# Fitting a nanobody to an alkyl sulfatase C-terminal domain

A glycine sits partway along one helix of this target, leaving an opening where most residues would put a side chain. Leucines and valines lie nearby, along with a short strand and some acidic loop residues. This is the site our nanobody addresses on the alkyl sulfatase C-terminal domain-containing protein from Kocuria turfanensis. All structures and binding effects here are computed, and none has been measured.

Target sequence: MLAQLTPDQLFDALAVRVDGPRCWHEHLVLELDLTDTGARYRLELRNGVLTHTVAAPGARADAVLHLPAAALPRIAGTVADPAALTAAGVVVDGDVGAVGRLLAALEAPDPGFAIVTP

Starting nanobody: QVQLVESGGGLVQAGGSLRLSCAASGSNFRIFAMGWYRQAPGKQRELVAVIYFGVYPKYADSVEGRSTISSDNAKNTVYLQLSSLKPEDTAVYYCNAVAQSLRTRSGPYEYWGQGTQVTVSS

Predicted starting complex, target first:
């Protein structure tokens, strides 16, 4: 029932997919604005770990992604397919490169070891 | 609107290399993805390589290890370096872009170039 997971559960699942050793040096902040619900989340990749919180009003982020809540299961509930982030209705403000760097931290190719299943 | 201009196609001998360029022009857009597809006669158009958000590349299995996609984000230009070319690489190569309109804050929308012919002779 992946389509019925809460945003918190989806972000927890996404965090499991981070390859910490490969992205240890990255520090980036993305804000997700769920346009249909008004909920906003702050995703922070720091020290090889992805965490999330409710976004504080006016907090700074490297990029803000505006998407309907229904898009989240397509993004977090599948293999990290960056094409899902290019779907209609996704709007990005700020540094789109931060989105790309988060994608590069997910689903690392690690020969002989698989941490996150597709 | 986004317009895509390809260059770098042509005739090359097997074992050779080729560099394709695609520049996106226009104003008030943000590129989410740029890349290359190809279509050989009688075959379906297939992905070759794409770079997402100016950072994250993906490659088709058929060119992995023989191709490199890169971008100059300041120029909205993507490059595809193909090496160890084979006759099977003969196709029309199409630039593709997915971009958000900044003027209307809408999209993203998909754009295609006119294609450039690559012919690999043995």
């Amino acid at each position: 029932m992946l389509a019925q997971l809460t945003p918190d559960q989806l972000f927890d699942a996404l965090a499991v997919r981070v390859d910490g050793p490969r992205c240890w040096h990255e520090h980036l902040v993305l804000e997700l604005d769920l346009t249909d619900t008004g909920a906003r989340y702050r995703l922070e990749l720091r020290n090889g770990v992805l965490t999330h919180t409710v976004a504080a009003p006016g907090a700074r982020a490297d990029a803000v992604l505006h998407l309907p809540a229904a898009a989240l299961p397509r993004i977090a509930g599948t293999v990290a397919d960056p094409a899902a982030l290019t779907a209609a209705g996704v709007v990005v403000d700020g540094d789109v490169g931060a989105v790309g760097r988060l994608l590069a931290a997910l689903e690392a190719p690690d020969p002989g070891f698989a941490i996150v299943t597709p | 609107q986004v317009q895509l201009v390809e260059s770098g196609g042509g005739l090359v001998q097997a074992g050779g290399s080729l560099r394709l360029s695609c520049a996106a022009s226009g104003s008030n857009f943000r590129i989410f993805a740029m890349g290359w597809y190809r279509q050989a006669p009688g075959k379906q158009r297939e992905l070759v390589a794409v770079i997402y958000f100016g950072v994250y590349p993906k490659y088709a299995d058929s060119v992995e290890g023989r191709s490199t996609i890169s971008s100059d984000n300041a120029k909205n230009t993507v490059y595809l370096q193909l090496s160890s070319l084979k006759p099977e690489d003969t196709a029309v190569y199409y630039c593709n872009a997915v971009a958000q309109s900044l003027r209307t804050r809408s999209g993203p929308y998909e754009y295609w170039g006119q294609g450039t012919q690559v012919t690999v002779s043995s």

Numbering runs sequentially along each chain, with no antibody scheme. Each variant is built on and compared with the reference, the best design so far.

## CDR2 and the helical face

With R30→S, F53→Q and K58→Y in place, the binder is predicted to fall far below the reference, and it has no reliable pose. In the starting design, R30 hydrogen-bonds to the target's V92 backbone, F53 lies against its L85, V96, V99, G100 and L103, and K58 touches its P82. A polar glutamine seems ill suited to that greasy patch, but any of these mutations could be responsible.

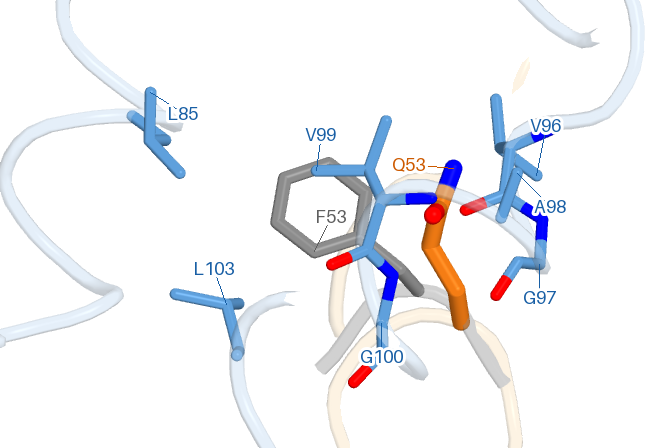
F53→Q, overlaid on the earlier pose near target L85, V96, V99 and L103, with the old side chain gray, the new one orange and target residues blue. These views use one predicted model apiece and draw its polar contacts as dashes; the text follows the consensus of the predictions, so the two can differ.

In the presence of G54→E and V55→F, predicted binding improves, and this variant becomes the reference. The glycine made no consistent contact, whereas E54 rests on the target's V96 and G97, despite a like charge nearby at D95. F55 covers the same target residues as the valine did: G97, G100 and R101. The binder's F32 also reaches target V96. Extra packing may explain the gain, though the mutations' shares are unknown.

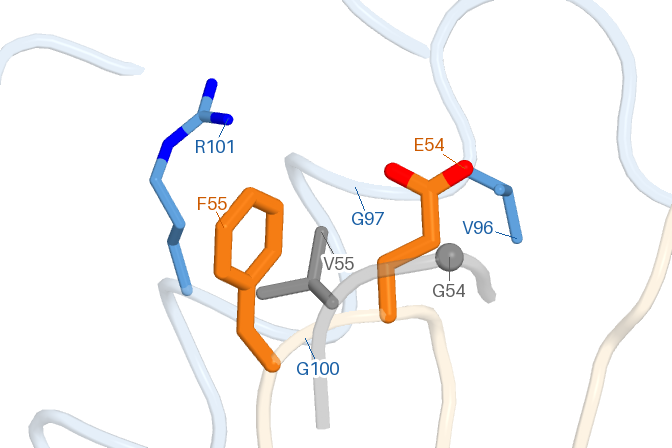
G54→E and V55→F beside target V96, G97, G100 and R101.

## The edges of CDR3 and CDR1

There is reason to expect that Y109→R makes binding neither stronger nor weaker. Both side chains only graze the target's T86, which probably leaves little to gain or lose. The reference keeps its tyrosine.

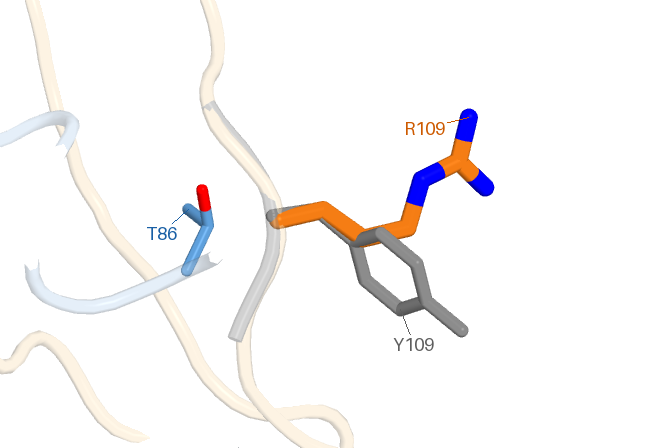
Y109→R beside target T86.

With I31→E in place, the binder does far worse than the reference in prediction, and cannot be placed with confidence. The isoleucine only brushes the target's V96, so its contacts do not explain the loss. It might help shape CDR1, or the new charge might be unwelcome near the target's acidic loop.

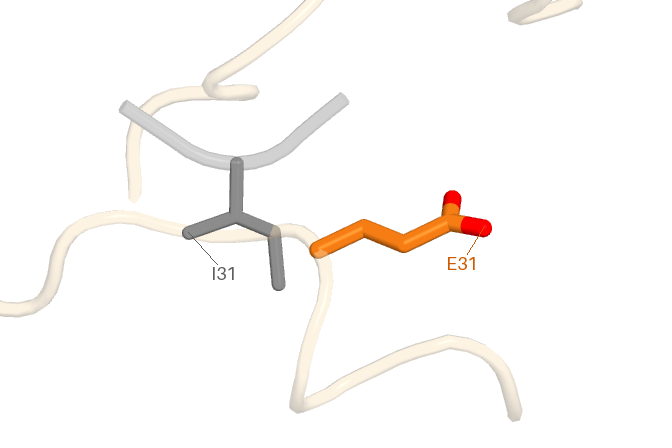
I31→E, with no target residue close enough to draw.

## Around the target's G100

In the presence of F55→T, computed binding appears unaffected, so F55 stays. Threonine still lies against the target's G97, G100 and R101, and adds hydrogen bonds to the backbone of G97 and R101. The binder's Y56 gains target G100, while F32 loses target V96 and E54 loses target G97. These gains and losses may cancel.

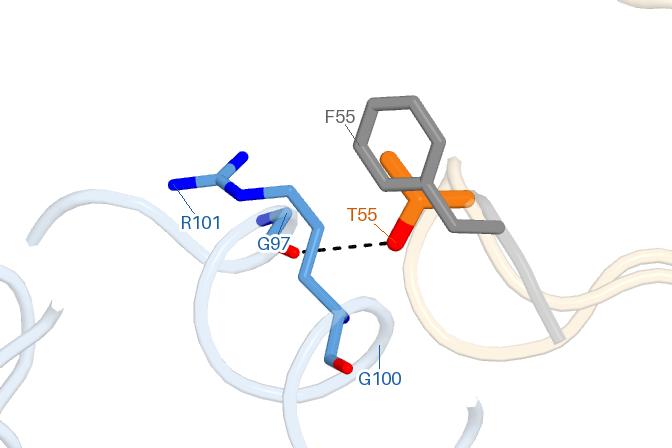
F55→T against target G97, G100 and R101.

We can expect F55→V, Y109→L and E110→D together to weaken binding. Valine keeps the target's G100 and R101 but loses G97. The binder's L109 no longer grazes target T86, and the shorter D110 gives up target A83. The pose shifts too, making some new contacts but breaking a hydrogen bond from binder Y37 to target D81. The cost cannot be assigned to one mutation.

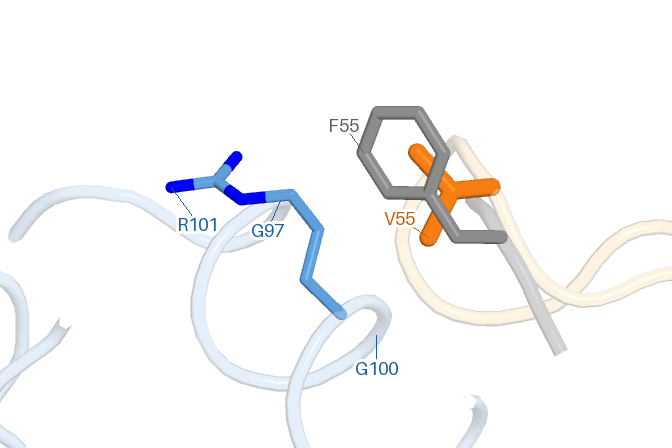
F55→V beside target G97, G100 and R101.

With F53→Y in place, the modelled binder underperforms the reference. The ring still meets the target's V96, V99 and L103 but loses L85, and the binder's V98 comes away from target T86. Tyrosine adds only a hydroxyl, so the likely problem is fitting a polar group into a hydrophobic pocket with no hydrogen-bond partner.

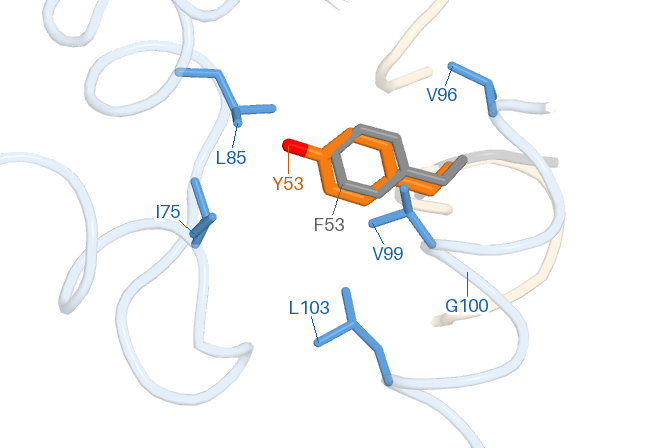
F53→Y among target I75, L85, V96, V99 and L103.

## The flanks of the hydrophobic patch

In the presence of Y52→N, K58→H and Q100→W, predicted binding drops sharply and no dependable pose emerges. In the reference, Y52 hydrogen-bonds to the target's backbone from V79 to D81 and lies against V79, P82 and L85. K58 touches target T78, while Q100 rests on target V91 and bonds to the V92 backbone. Both flanks change at once, so the cause is unresolved.

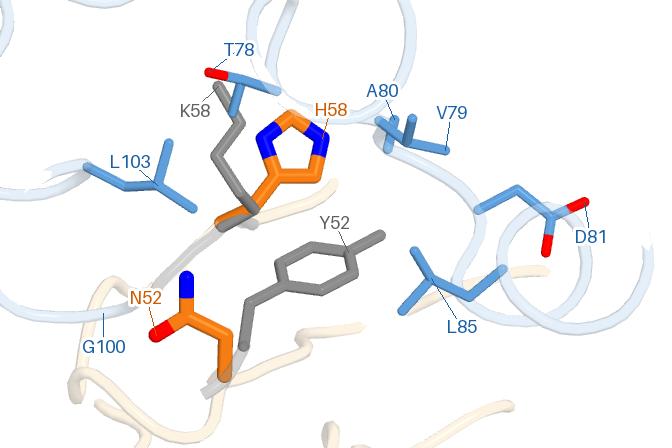
Y52→N and K58→H, overlaid on the earlier pose near target T78, V79, A80, D81 and L85.

The expectation for F55→E is binding of about the same strength, and the reference stands. Glutamate keeps the contacts with the target's G97, G100 and R101 and adds a salt bridge to R101. An exposed charge pair often does little more than repay the cost of displacing water, which may be the case here.

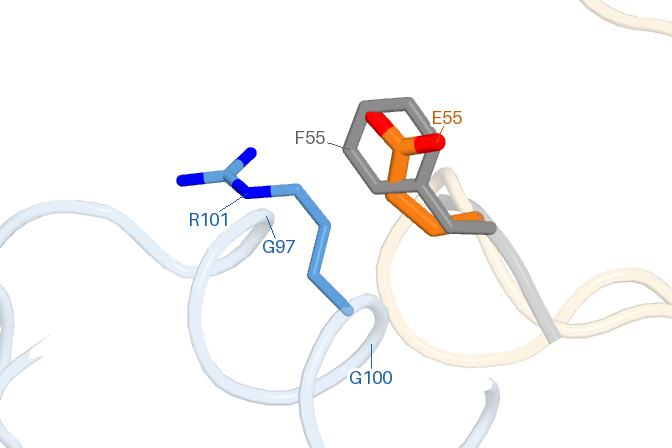
F55→E beside target G97, G100 and R101.

With R30→K and F55→N in place, the binder is predicted to trail the reference badly. R30 had bonded to the backbone of the target's V92 and G94 and leaned on V96. Neither K30 nor N55 holds a lasting contact, and as the pose moves, the binder's Y52 loses target V79 and L85. Lysine keeps the charge but lacks arginine's broad hydrogen-bonding head, a plausible cause that cannot be separated from the asparagine's effect.

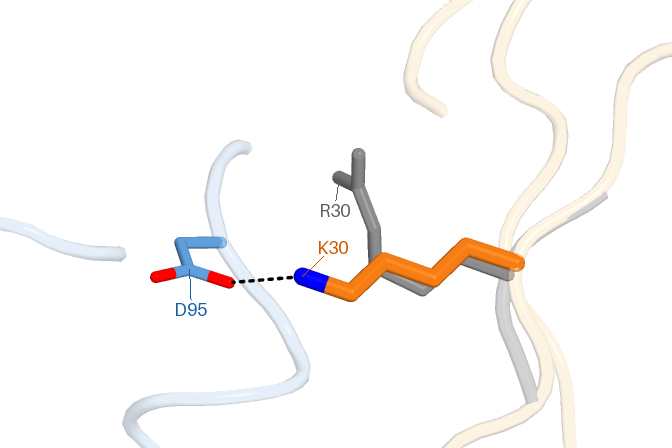
R30→K near target D95, with the old binder overlaid on the new pose.

## The strand around the target's V92

In the presence of F32→L, computed binding appears enhanced, and leucine is carried forward. Phenylalanine touched the target's V90, V92 and V96, while leucine touches only V92. However, the binder's F53 now reaches target V92, Y56 reaches G100 and P108 reaches G89, although binder V98 loses target T86. The smaller side chain may let its neighbours settle closer.

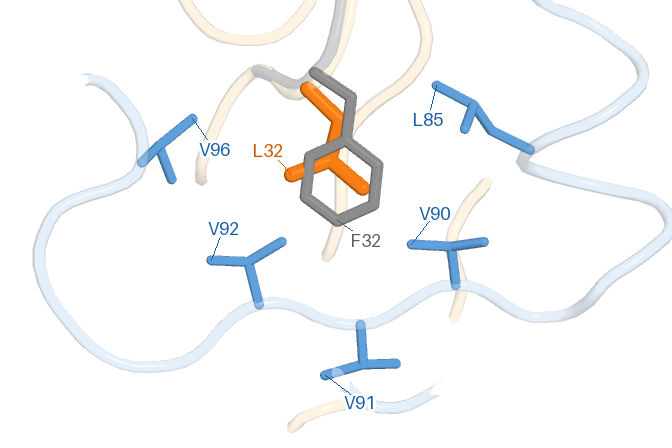
F32→L among target L85, V90, V91, V92 and V96.

There is reason to expect that Q100→M makes binding much weaker, with the pose left uncertain. Glutamine sits on the target's V91 and hydrogen-bonds to the V92 backbone. Methionine is similar in size but has no amide, suggesting that this bond to the strand helps hold the binder in place.

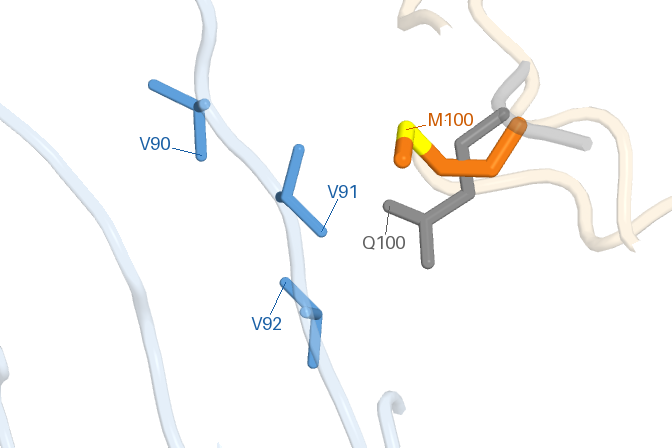
Q100→M, overlaid on the earlier pose near target V90, V91 and V92.

## The loop before the target's P82

With R30→Y, Y52→W and K58→L in place, the modelled binder falls well short of the reference. Y30 retains the target's V96 but loses the bond to its V92 backbone. W52 spreads across target V79 to P82 and L85, but lacks the tyrosine's bond to the D81 backbone. L58, like the lysine, only skims that loop, and binder F53 loses target V92. The wider packing may fail to repay the missing hydrogen bonds.

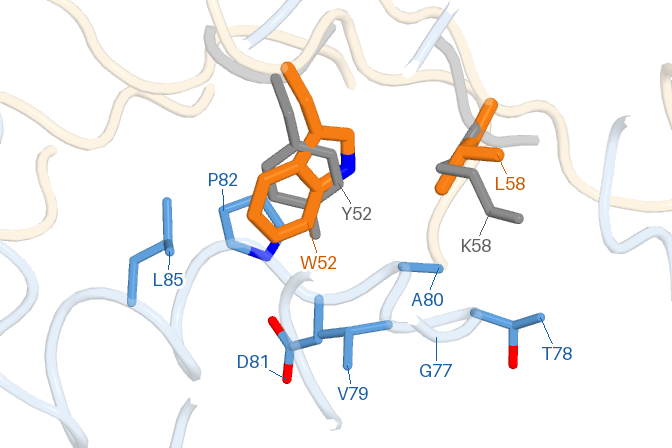
Y52→W and K58→L along target T78 to P82 and L85.

In the presence of Y52→M, F55→T and A99→L, predicted binding strengthens, making this the reference. M52 keeps the target's P82 and L85 while giving up V79 and the D81 bond. T55 again bonds to the backbone of target G97 and R101, and L99, like the alanine, makes no persistent contact. The binder's K58 now bonds to the target's T78 backbone and V98 regains target T86, although E54 and E110 lose some packing. Threonine alone was neutral on an earlier reference, so the benefit may come from the other mutations or from the combination.

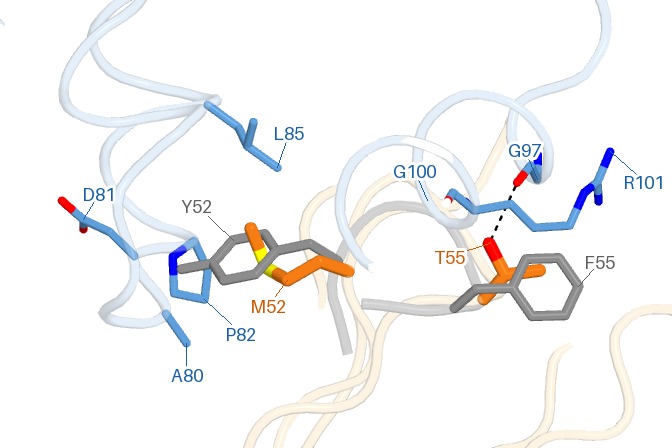
Y52→M and F55→T near target P82, L85, G97, G100 and R101.

## The rim of the site

We can expect Y56→Q to weaken binding. Tyrosine covers the target's G100, L103 and A104, while glutamine finds no stable contact. The binder's T55 also loses target G97, which E54 picks up, and F53 loses target V92. A broad ring probably suits this flat, nonpolar stretch of helix better than a flexible amide does.

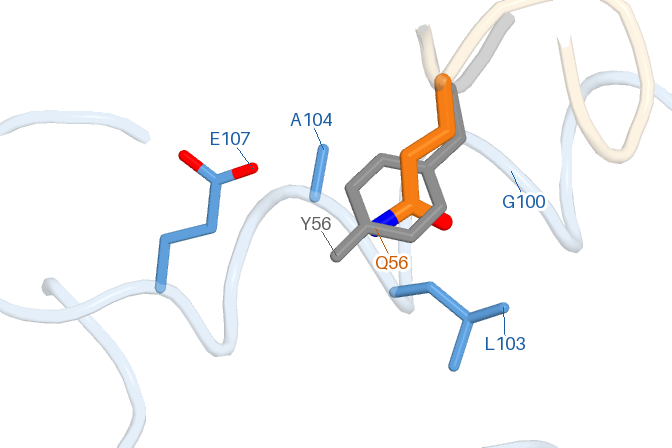
Y56→Q beside target G100, L103, A104 and E107.

With E54→D, R105→K and P108→A in place, the binder is predicted to underperform the reference. The shorter D54 only brushes the target's V96 and G97, and K105 lacks the arginine's salt bridge to target D93. A108 trades proline's packing on target T86, G89 and V90 for a backbone hydrogen bond with V90. Binder F53 also loses target V92. Any of these losses could contribute.

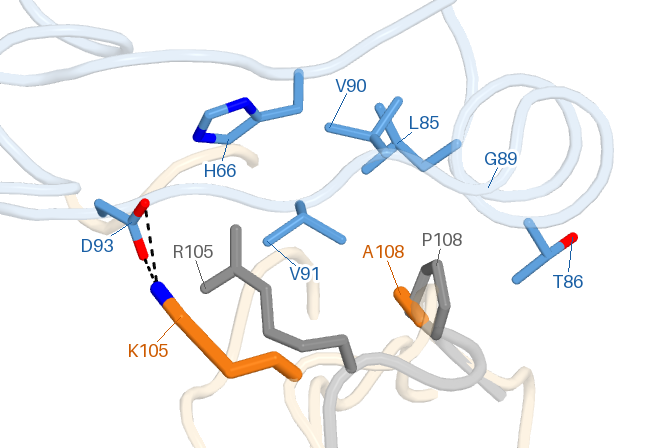
P108→A and R105→K near target T86, G89, V90, V91 and D93.

## What this target wants

The best design carries F32→L, Y52→M, G54→E, V55→T and A99→L relative to the start. It is predicted to bind far better, with a confidently modelled interface.

Final nanobody: QVQLVESGGGLVQAGGSLRLSCAASGSNFRILAMGWYRQAPGKQRELVAVIMFETYPKYADSVEGRSTISSDNAKNTVYLQLSSLKPEDTAVYYCNAVLQSLRTRSGPYEYWGQGTQVTVSS

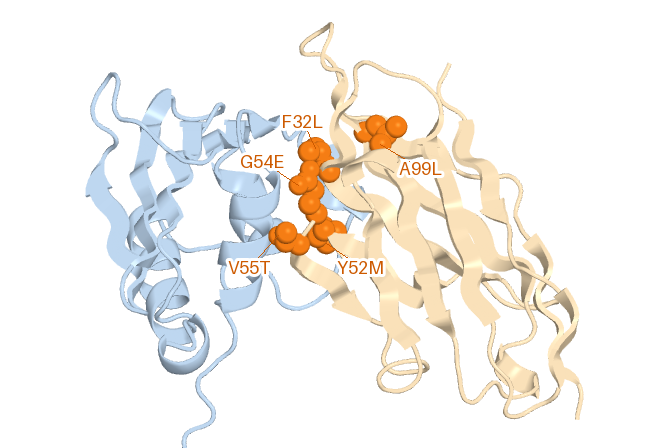
The final complex, with the target pale blue, the binder pale orange and side chains that differ from the start as orange spheres.

The predictions favor a hydrophobic centre on the binder: F53 among the target's L85, V92, V96, V99 and L103, and the Y56 ring over its G100, L103 and A104. Beside them, leucine is preferred to phenylalanine at binder position 32. Methionine at 52 fits against target P82 and L85, though it arrives only with other mutations.

They also favor polar anchors along the target's strand. The clearest is the binder's Q100 amide on the target's V92 backbone. The evidence for R30 on that same backbone, R105 on target D93, and the packing of E54 and P108 comes only from combined mutations. Binder position 55 accepts phenylalanine, threonine or glutamate about equally, and 109 tolerates arginine.

The binder changes to avoid, according to the predictions, are a hydroxyl on the ring at 53, glutamine at 56, methionine at 100, and glutamate at 31, even though that position hardly meets the target.